A nanobody against a Cetobacterium cofactor biosynthesis domain

The target was a dinitrogenase iron-molybdenum cofactor biosynthesis domain-containing protein from Cetobacterium, possibly just one domain of it.

Target sequence: MKIAIVADNNKVSQHFGKAPGFFVYDGTNKTYYESIGHGAIPKQLKELGIDFVACGGIGEGAMNNLKEMNIKAFTGLEGFCDDIANGFFKQILVTGNSGCNSHDHSHHSHHSCNCKCGK

The site included strand residues F52, K72 and F74, helical residues I84, G87, F88, K90, Q91 and I92, and loop residues such as M1, T75, G76 and L77.

Starting nanobody: EVQLVESGGGLVQAGGSLGLSCSASGLISSLVEMGWYRQAPGKQREFVARILGVNILNYADTVKGRFTISRDNAKNTVYLQMNSLKPEDTAVYYCSSIDRSPRDYWGQGTLVTVSS

Predicted starting complex, target first:
Amino acid sequence: MKIAIVADNNKVSQHFGKAPGFFVYDGTNKTYYESIGHGAIPKQLKELGIDFVACGGIGEGAMNNLKEMNIKAFTGLEGFCDDIANGFFKQILVTGNSGCNSHDHSHHSHHSCNCKCGK
Amino acid sequence: EVQLVESGGGLVQAGGSLGLSCSASGLISSLVEMGWYRQAPGKQREFVARILGVNILNYADTVKGRFTISRDNAKNTVYLQMNSLKPEDTAVYYCSSIDRSPRDYWGQGTLVTVSS
């Protein structure tokens, strides 16, 4: 799972279409990509296989392009890209520490512990 | 597969408060976003609030300072506390979520009516 965050320096860009570039996060690694031109970022994201993008401000044209490419956009964000990425990779809803698998607490019950849940 | 069920809607006077709940079940560990949208009669569905990941909160400008989104992981529930309600807040409120695929999930909606 990868999220792109459209950036102006290390902060979320408020101008998606004119942003100088974007960071791609996979939970472990951070990679920077320069925009290859005004309005080019949606195509760059599609070619990279990115399904999620975060930004501050975005125009209707760019939003429509993302929708047609099946890229989910989270808009209205502010602050440092790293903080947004860190929050994104933590699960919004989780089972407790007594999840369906781990006796060893050095090993977090984290994956879709679905071993079960289909009841 | 994820199921979302809203509750808490009802009739309230302008200036009042109302809390909504959204209970999630199924493959909830796959969710990366939960939020609220609303649709007034004759209008397009509009964004209200969301939690992205664990702690990233977003609000529509029209509700900032009046509405608060929060969560209770023990109950797999996301809440929308609505204060200082206005007649313009009258709508069907939908819980929504997005999984890692990405796939969208929607509840059936709960009606909030704010009388003047």

All structures and binding outcomes here were computed, and none came from an experiment. Numbering runs sequentially along each chain, without an antibody scheme. Each variant was built on the best design so far, the baseline, and substitutions always refer to the binder.

The first variant combined S29Y in CDR1 with L52F in CDR2. S29 had grazed target Q91 and L93, while L52 lay against target F74 and F88. The pair was predicted to be very damaging. Both new rings found hydrophobic partners, but the pose shifted and binder V54 lost its backbone hydrogen bond to target G87. The added bulk may have displaced the loops.

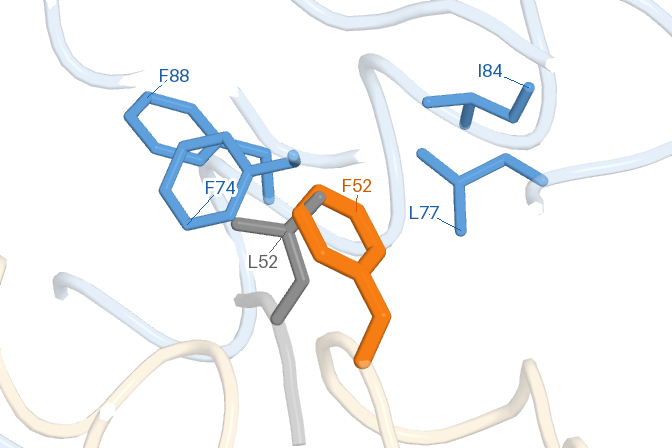
L52F beside target F74, L77, I84 and F88, with the old side chain gray, the new one orange and the target blue. Each close-up shows one of several predicted models, with close polar atoms joined by dashes; only those that persist from model to model count as bonds in the text.

I56T changed a CDR2 residue that rested on target I84 and G87. It was predicted to be advantageous and entered the baseline. The threonine touched target L77 instead, and binder S29 and N73 reached target T95 and V94. A smaller, more polar side chain perhaps let the binder settle more comfortably.

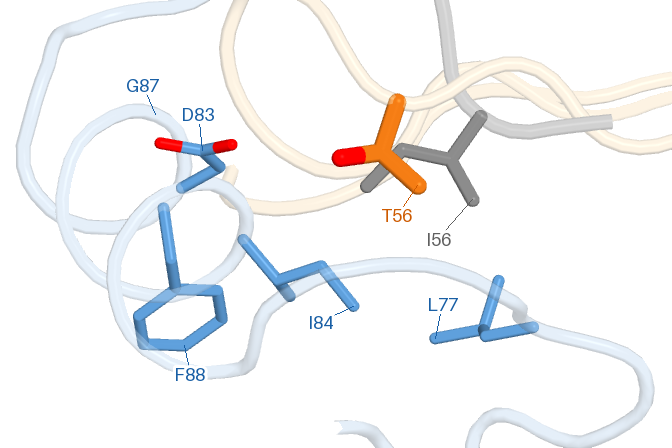
I56T among target L77, I84, G87 and F88.

Next came S29N, N58Q and D104Y. S29 had touched target T95, N58 hydrogen-bonded to the backbone of target G76, and D104 in CDR3 formed a salt bridge with target K72. This variant was inferior by the score. Q58 bonded to the backbone of both target T75 and G76, but the uncharged Y104 could only lean on the lysine, a plausible cost.

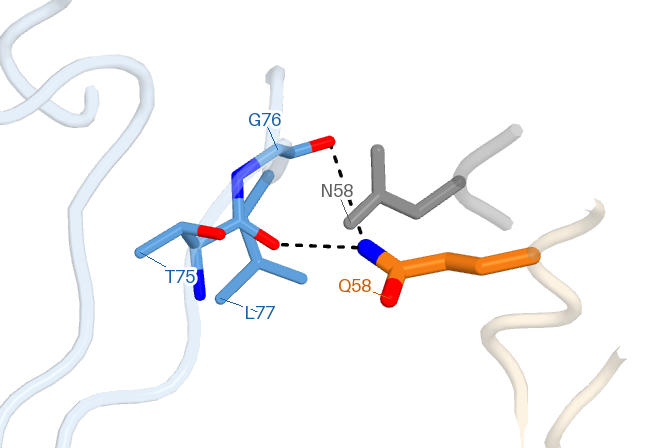
N58Q near target T75, G76 and L77.

I28L, V32L and D99S were tried together. I28 had contacted target L93, V32 sat against target M1, F52 and F88, and D99 brushed target F52. The set was expected to hurt badly. No reliable pose emerged, leaving the cause unclear, although leucine may fit poorly where valine had been nestled.

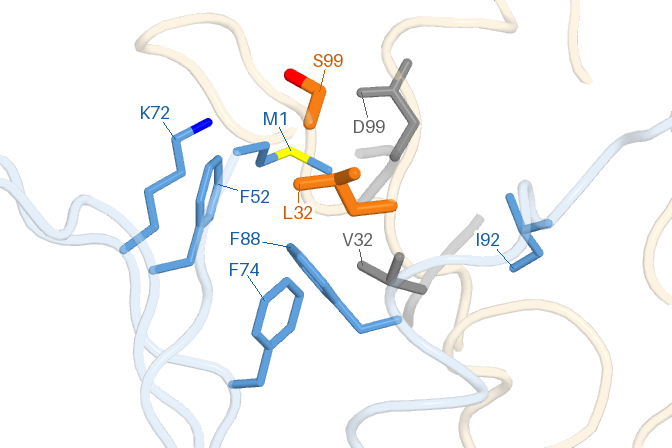
V32L and D99S with target M1, F52, F74 and F88.

S30R replaced a CDR1 serine that had no lasting target contact. It was predicted to be harmless but no better, and the baseline stood. The arginine found no steady partner either.

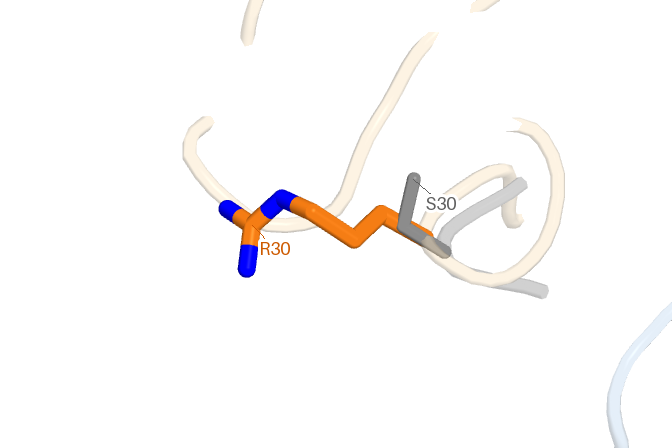
S30R, with no target residue close enough to draw.

S30R was then paired with I98T, at a CDR3 position lying on target K72 and F74. The pair was superior by the score, and both were carried forward. T98 kept those partners, R30 grazed target T95, and binder V54 gained target Q91. Since S30R alone had been neutral, I98T probably made the difference, at least alongside R30. Threonine keeps a branched shape while adding polarity that may suit a neighboring lysine.

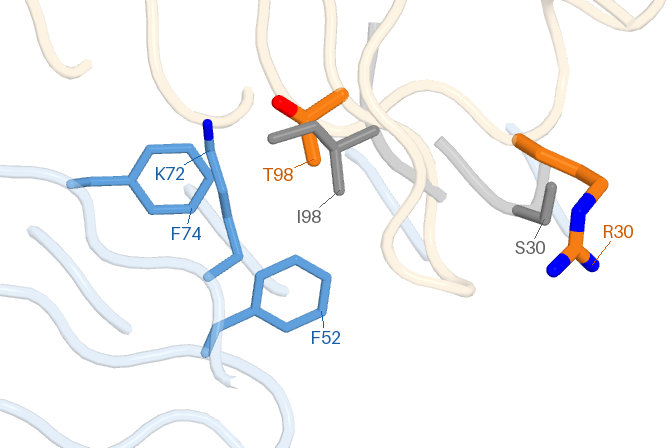
I98T and S30R, with target F52, K72 and F74.

Another variant carried G53S, T98V and R100Y. G53 in CDR2 had skimmed target G87, F88 and Q91, T98 touched target K72 and F74, and R100 in CDR3 lay on target M1. These were predicted to destabilize the complex greatly. Y100 added target F52 and S53 bonded to target Q91, but the binder moved and V54 lost its hold on target G87 and K90. A side chain at 53 may have crowded the helix.

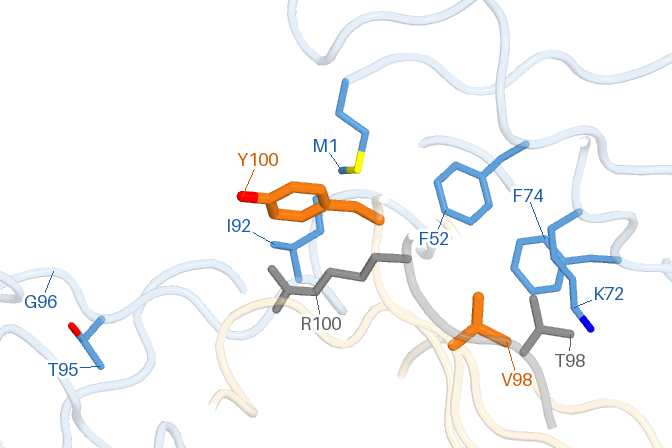
R100Y and T98V near target M1, F52, K72 and F74.

E33F, T56M and P102T altered all three CDRs. E33 had rested on target F74, T56 lightly touched target L77 and I84, and P102 met target F52 and K72. The prediction was that they would be very harmful. The binder could not be placed with confidence, so no single cause stood out, though removing proline can loosen a loop.

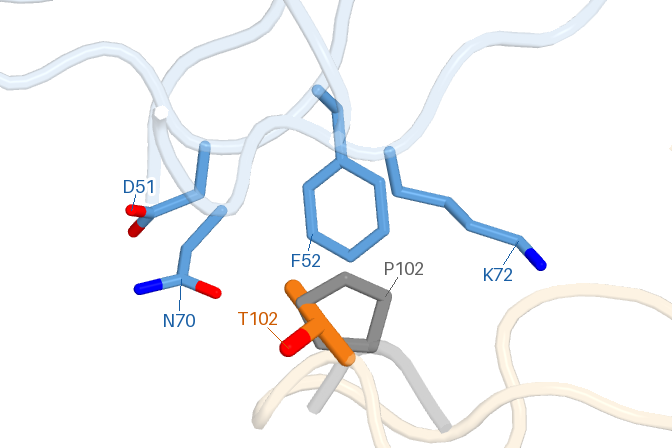
P102T beside target D51, F52 and K72.

S29N, G53D and D99E followed. S29 now made a backbone hydrogen bond with target T95, while G53 lay lightly on the target helix and D99 grazed target F52. The variant was far inferior by the score. It yielded no dependable pose, possibly because a carboxylate near target F88 would be costly to bury.

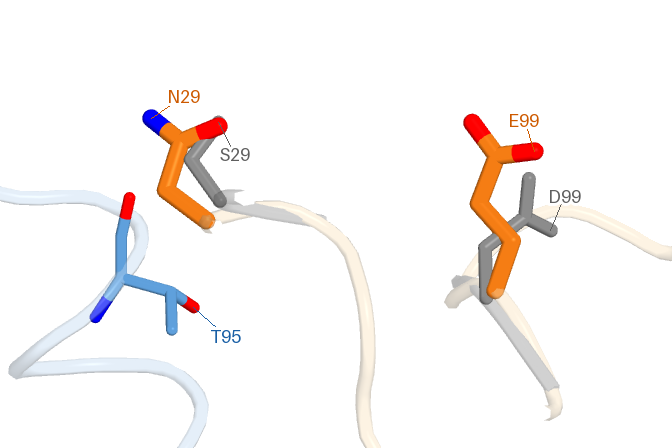
S29N and D99E overlaid on the baseline pose, with target T95.

M34S and L57K changed residues without steady target contacts, and came with R100M, where the arginine touched target M1. The trio was expected to help and became the baseline. S34 and K57 made no lasting contacts, while M100 reached target I92 as well as M1. In a shifted pose, binder R50 and L52 gained target L77, and binder L31 made a backbone hydrogen bond with target Q91. Flexible, nonpolar methionine plausibly suited its hydrophobic neighbors, but its contribution was not isolated.

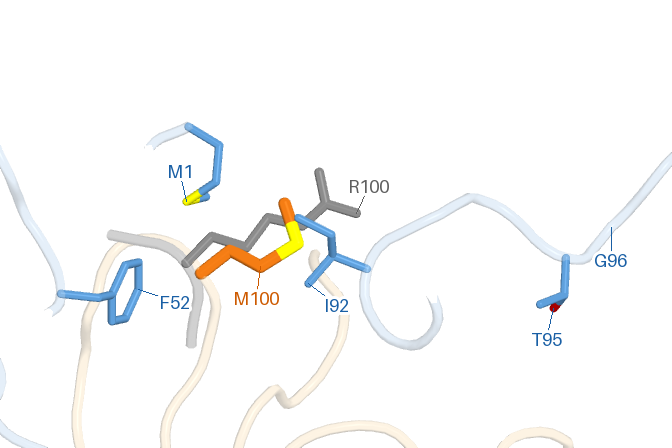
R100M near target M1, F52 and I92.

E33N, L52V and T56I were then combined. E33 had contacted target F74, L52 covered target F74 and L77, and T56 brushed target L77 and I84. Together they were predicted to be severely damaging. N33 and V52 kept their partners and I56 returned to target I84, but the pose moved and binder R50 left target L77. The result agreed with the earlier preference for threonine at 56, though these modest contact changes hardly explained its size.

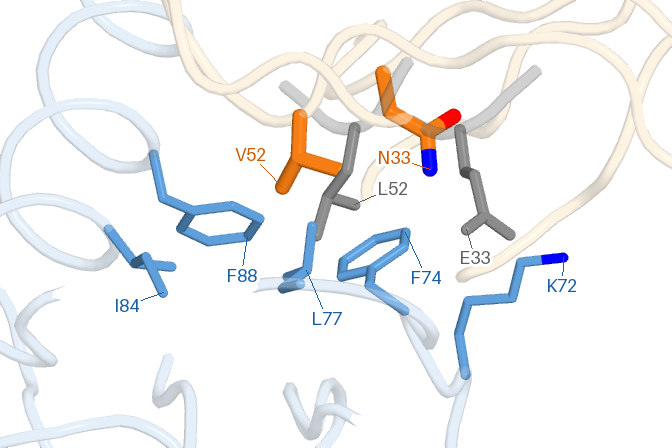
L52V and E33N with target K72, F74 and L77.

The next variant joined N58F, D99Y and D104K. N58 had only slight contact with target G76 and L77, as did D99 with target F52, whereas D104 paired with target K72. These substitutions were expected to hurt considerably. No trustworthy pose resulted. Setting lysine opposite lysine would turn attraction into repulsion, though the new rings could also have interfered.

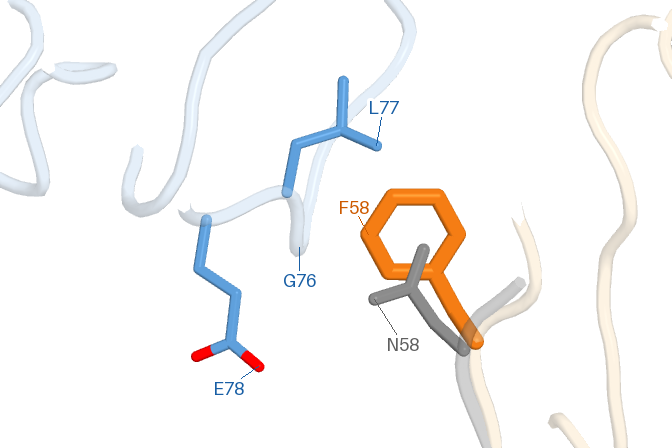
N58F overlaid on the baseline pose, near target G76, L77 and E78.

G53F and V54E changed adjacent residues facing the target helix. G53 had skimmed it, while V54 bonded backbone to backbone with target G87 and lay against target K90 and Q91. The pair was predicted to be harmful. F53 reached a broad patch including target I3, F74, I84 and F88, but E54 lacked the valine's contacts with K90 and Q91. As the pose shifted, binder E33 took over the salt bridge to target K72 from D104. The extra packing apparently did not repay the rearrangement.

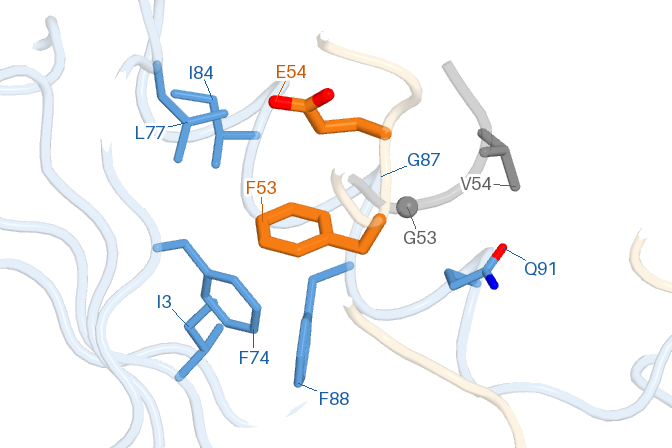
G53F and V54E among target F74, I84, G87, F88 and Q91.

V32K, T56L and D104S came next. V32 had rested on target F88 and I92, T56 grazed target L77 and I84, and D104 held target K72. The combination was predicted to destabilize the complex severely. There was no credible pose to inspect, but pushing a charge into a hydrophobic patch and removing a salt bridge were both likely liabilities.

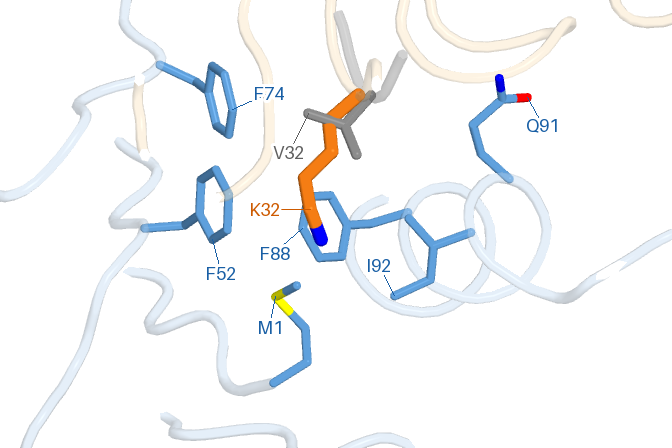
V32K overlaid on the baseline pose, with target F52, F88 and I92.

R50I replaced a CDR2 arginine that hydrogen-bonded to the backbone of target T75 and lay along target L77. This single change was inferior by the score. Isoleucine scarcely reached either residue, suggesting that arginine's length and hydrogen-bond donors both served this loop.

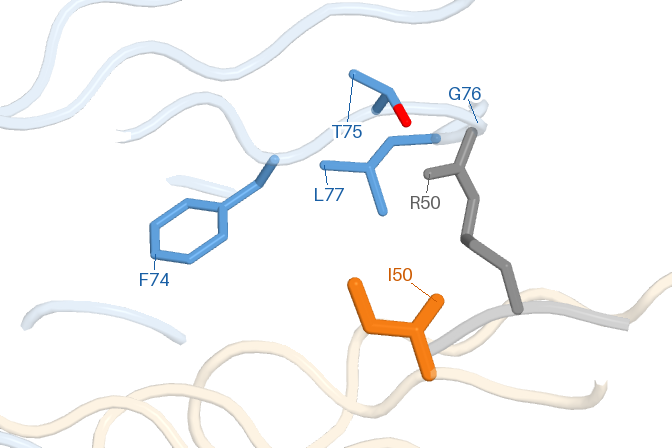
R50I beside target T75, G76 and L77.

E33Q, L52M and T56P revisited the residues touching target F74, both F74 and L77, and the edge of L77 and I84, respectively. They were predicted to be highly damaging. M52 added target F88 and P56 met target I84, but the binder shifted and V54 lost target G87 and K90. Proline may have distorted CDR2, although it was not tested alone.

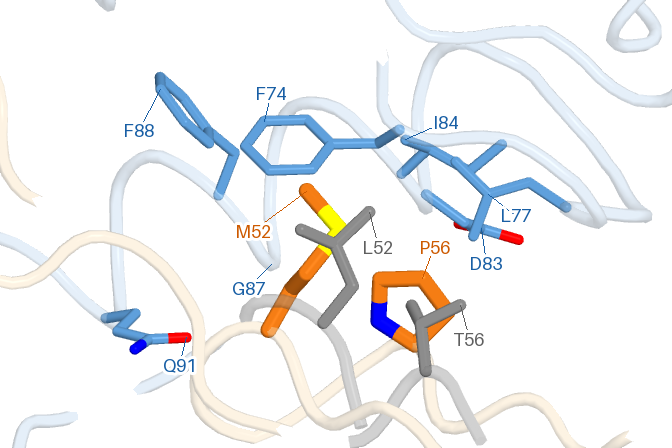
L52M and T56P near target F74, L77, I84 and F88.

R30G and V54G removed side chains from two loops. R30 by now lay on target I92, and V54 on target G87, K90 and Q91. The variant proved far inferior by the score. G54 kept the backbone bond to G87 but lost the packing, G30 only brushed the target, and the pose moved. That bond was evidently not enough, and the glycines may also have made the loops too flexible.

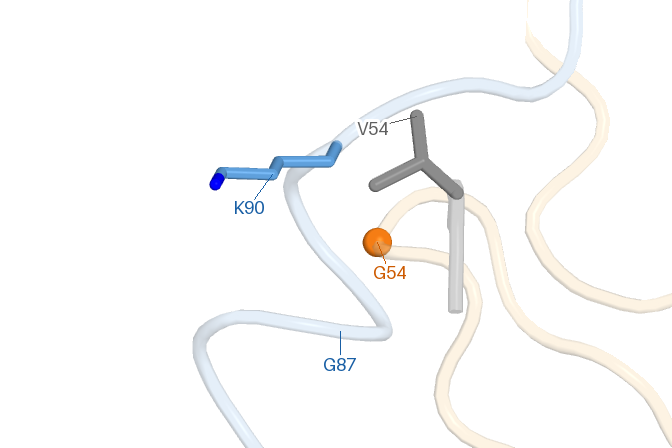
V54G near target G87 and K90, with the old binder overlaid on the new pose.

The best design overall carried S30R, M34S, I56T, L57K, I98T and R100M. It was far superior to the start by the score, with a confidently predicted interface.

Final nanobody: EVQLVESGGGLVQAGGSLGLSCSASGLISRLVESGWYRQAPGKQREFVARILGVNTKNYADTVKGRFTISRDNAKNTVYLQMNSLKPEDTAVYYCSSTDMSPRDYWGQGTLVTVSS

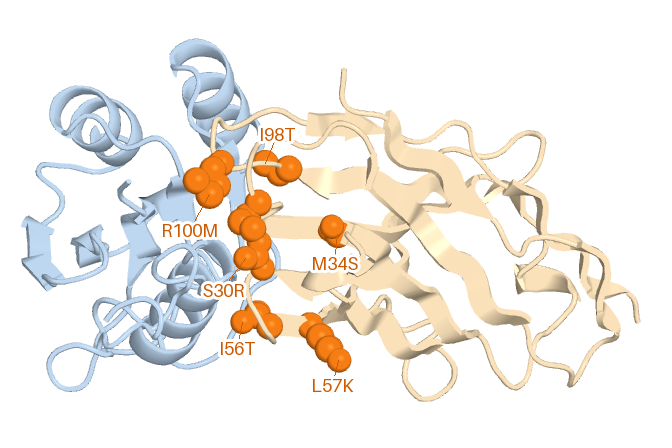
The final complex, with the target pale blue, the binder pale orange and side chains that differ from the start as orange spheres.

The predictions favored a binder that covered this target's hydrophobic surface with moderately sized nonpolar side chains: V32 on target F88 and I92, L52 on target F74 and L77, M100 on target M1 and I92, and P102 on target F52 and K72. Binder V54 supplied both packing and a backbone bond at the helix, next to glycine at 53, while binder L31, R71 and N73 hydrogen-bonded with target Q91. The polar partners favored were a long donor, R50, for the backbone of target T75 and an acid, D104, for target K72, with small threonines at binder 56 and 98.

The predictions argued against shortening binder R50 or restoring a larger hydrophobic residue at 56. More tentatively, because those substitutions came in groups, they disfavored adding a side chain at binder 53, a charge at 32, or losing the valine at 54 or the acid at 104. New contacts were seldom predicted to pay when they cost CDR2 its hold on the target helix.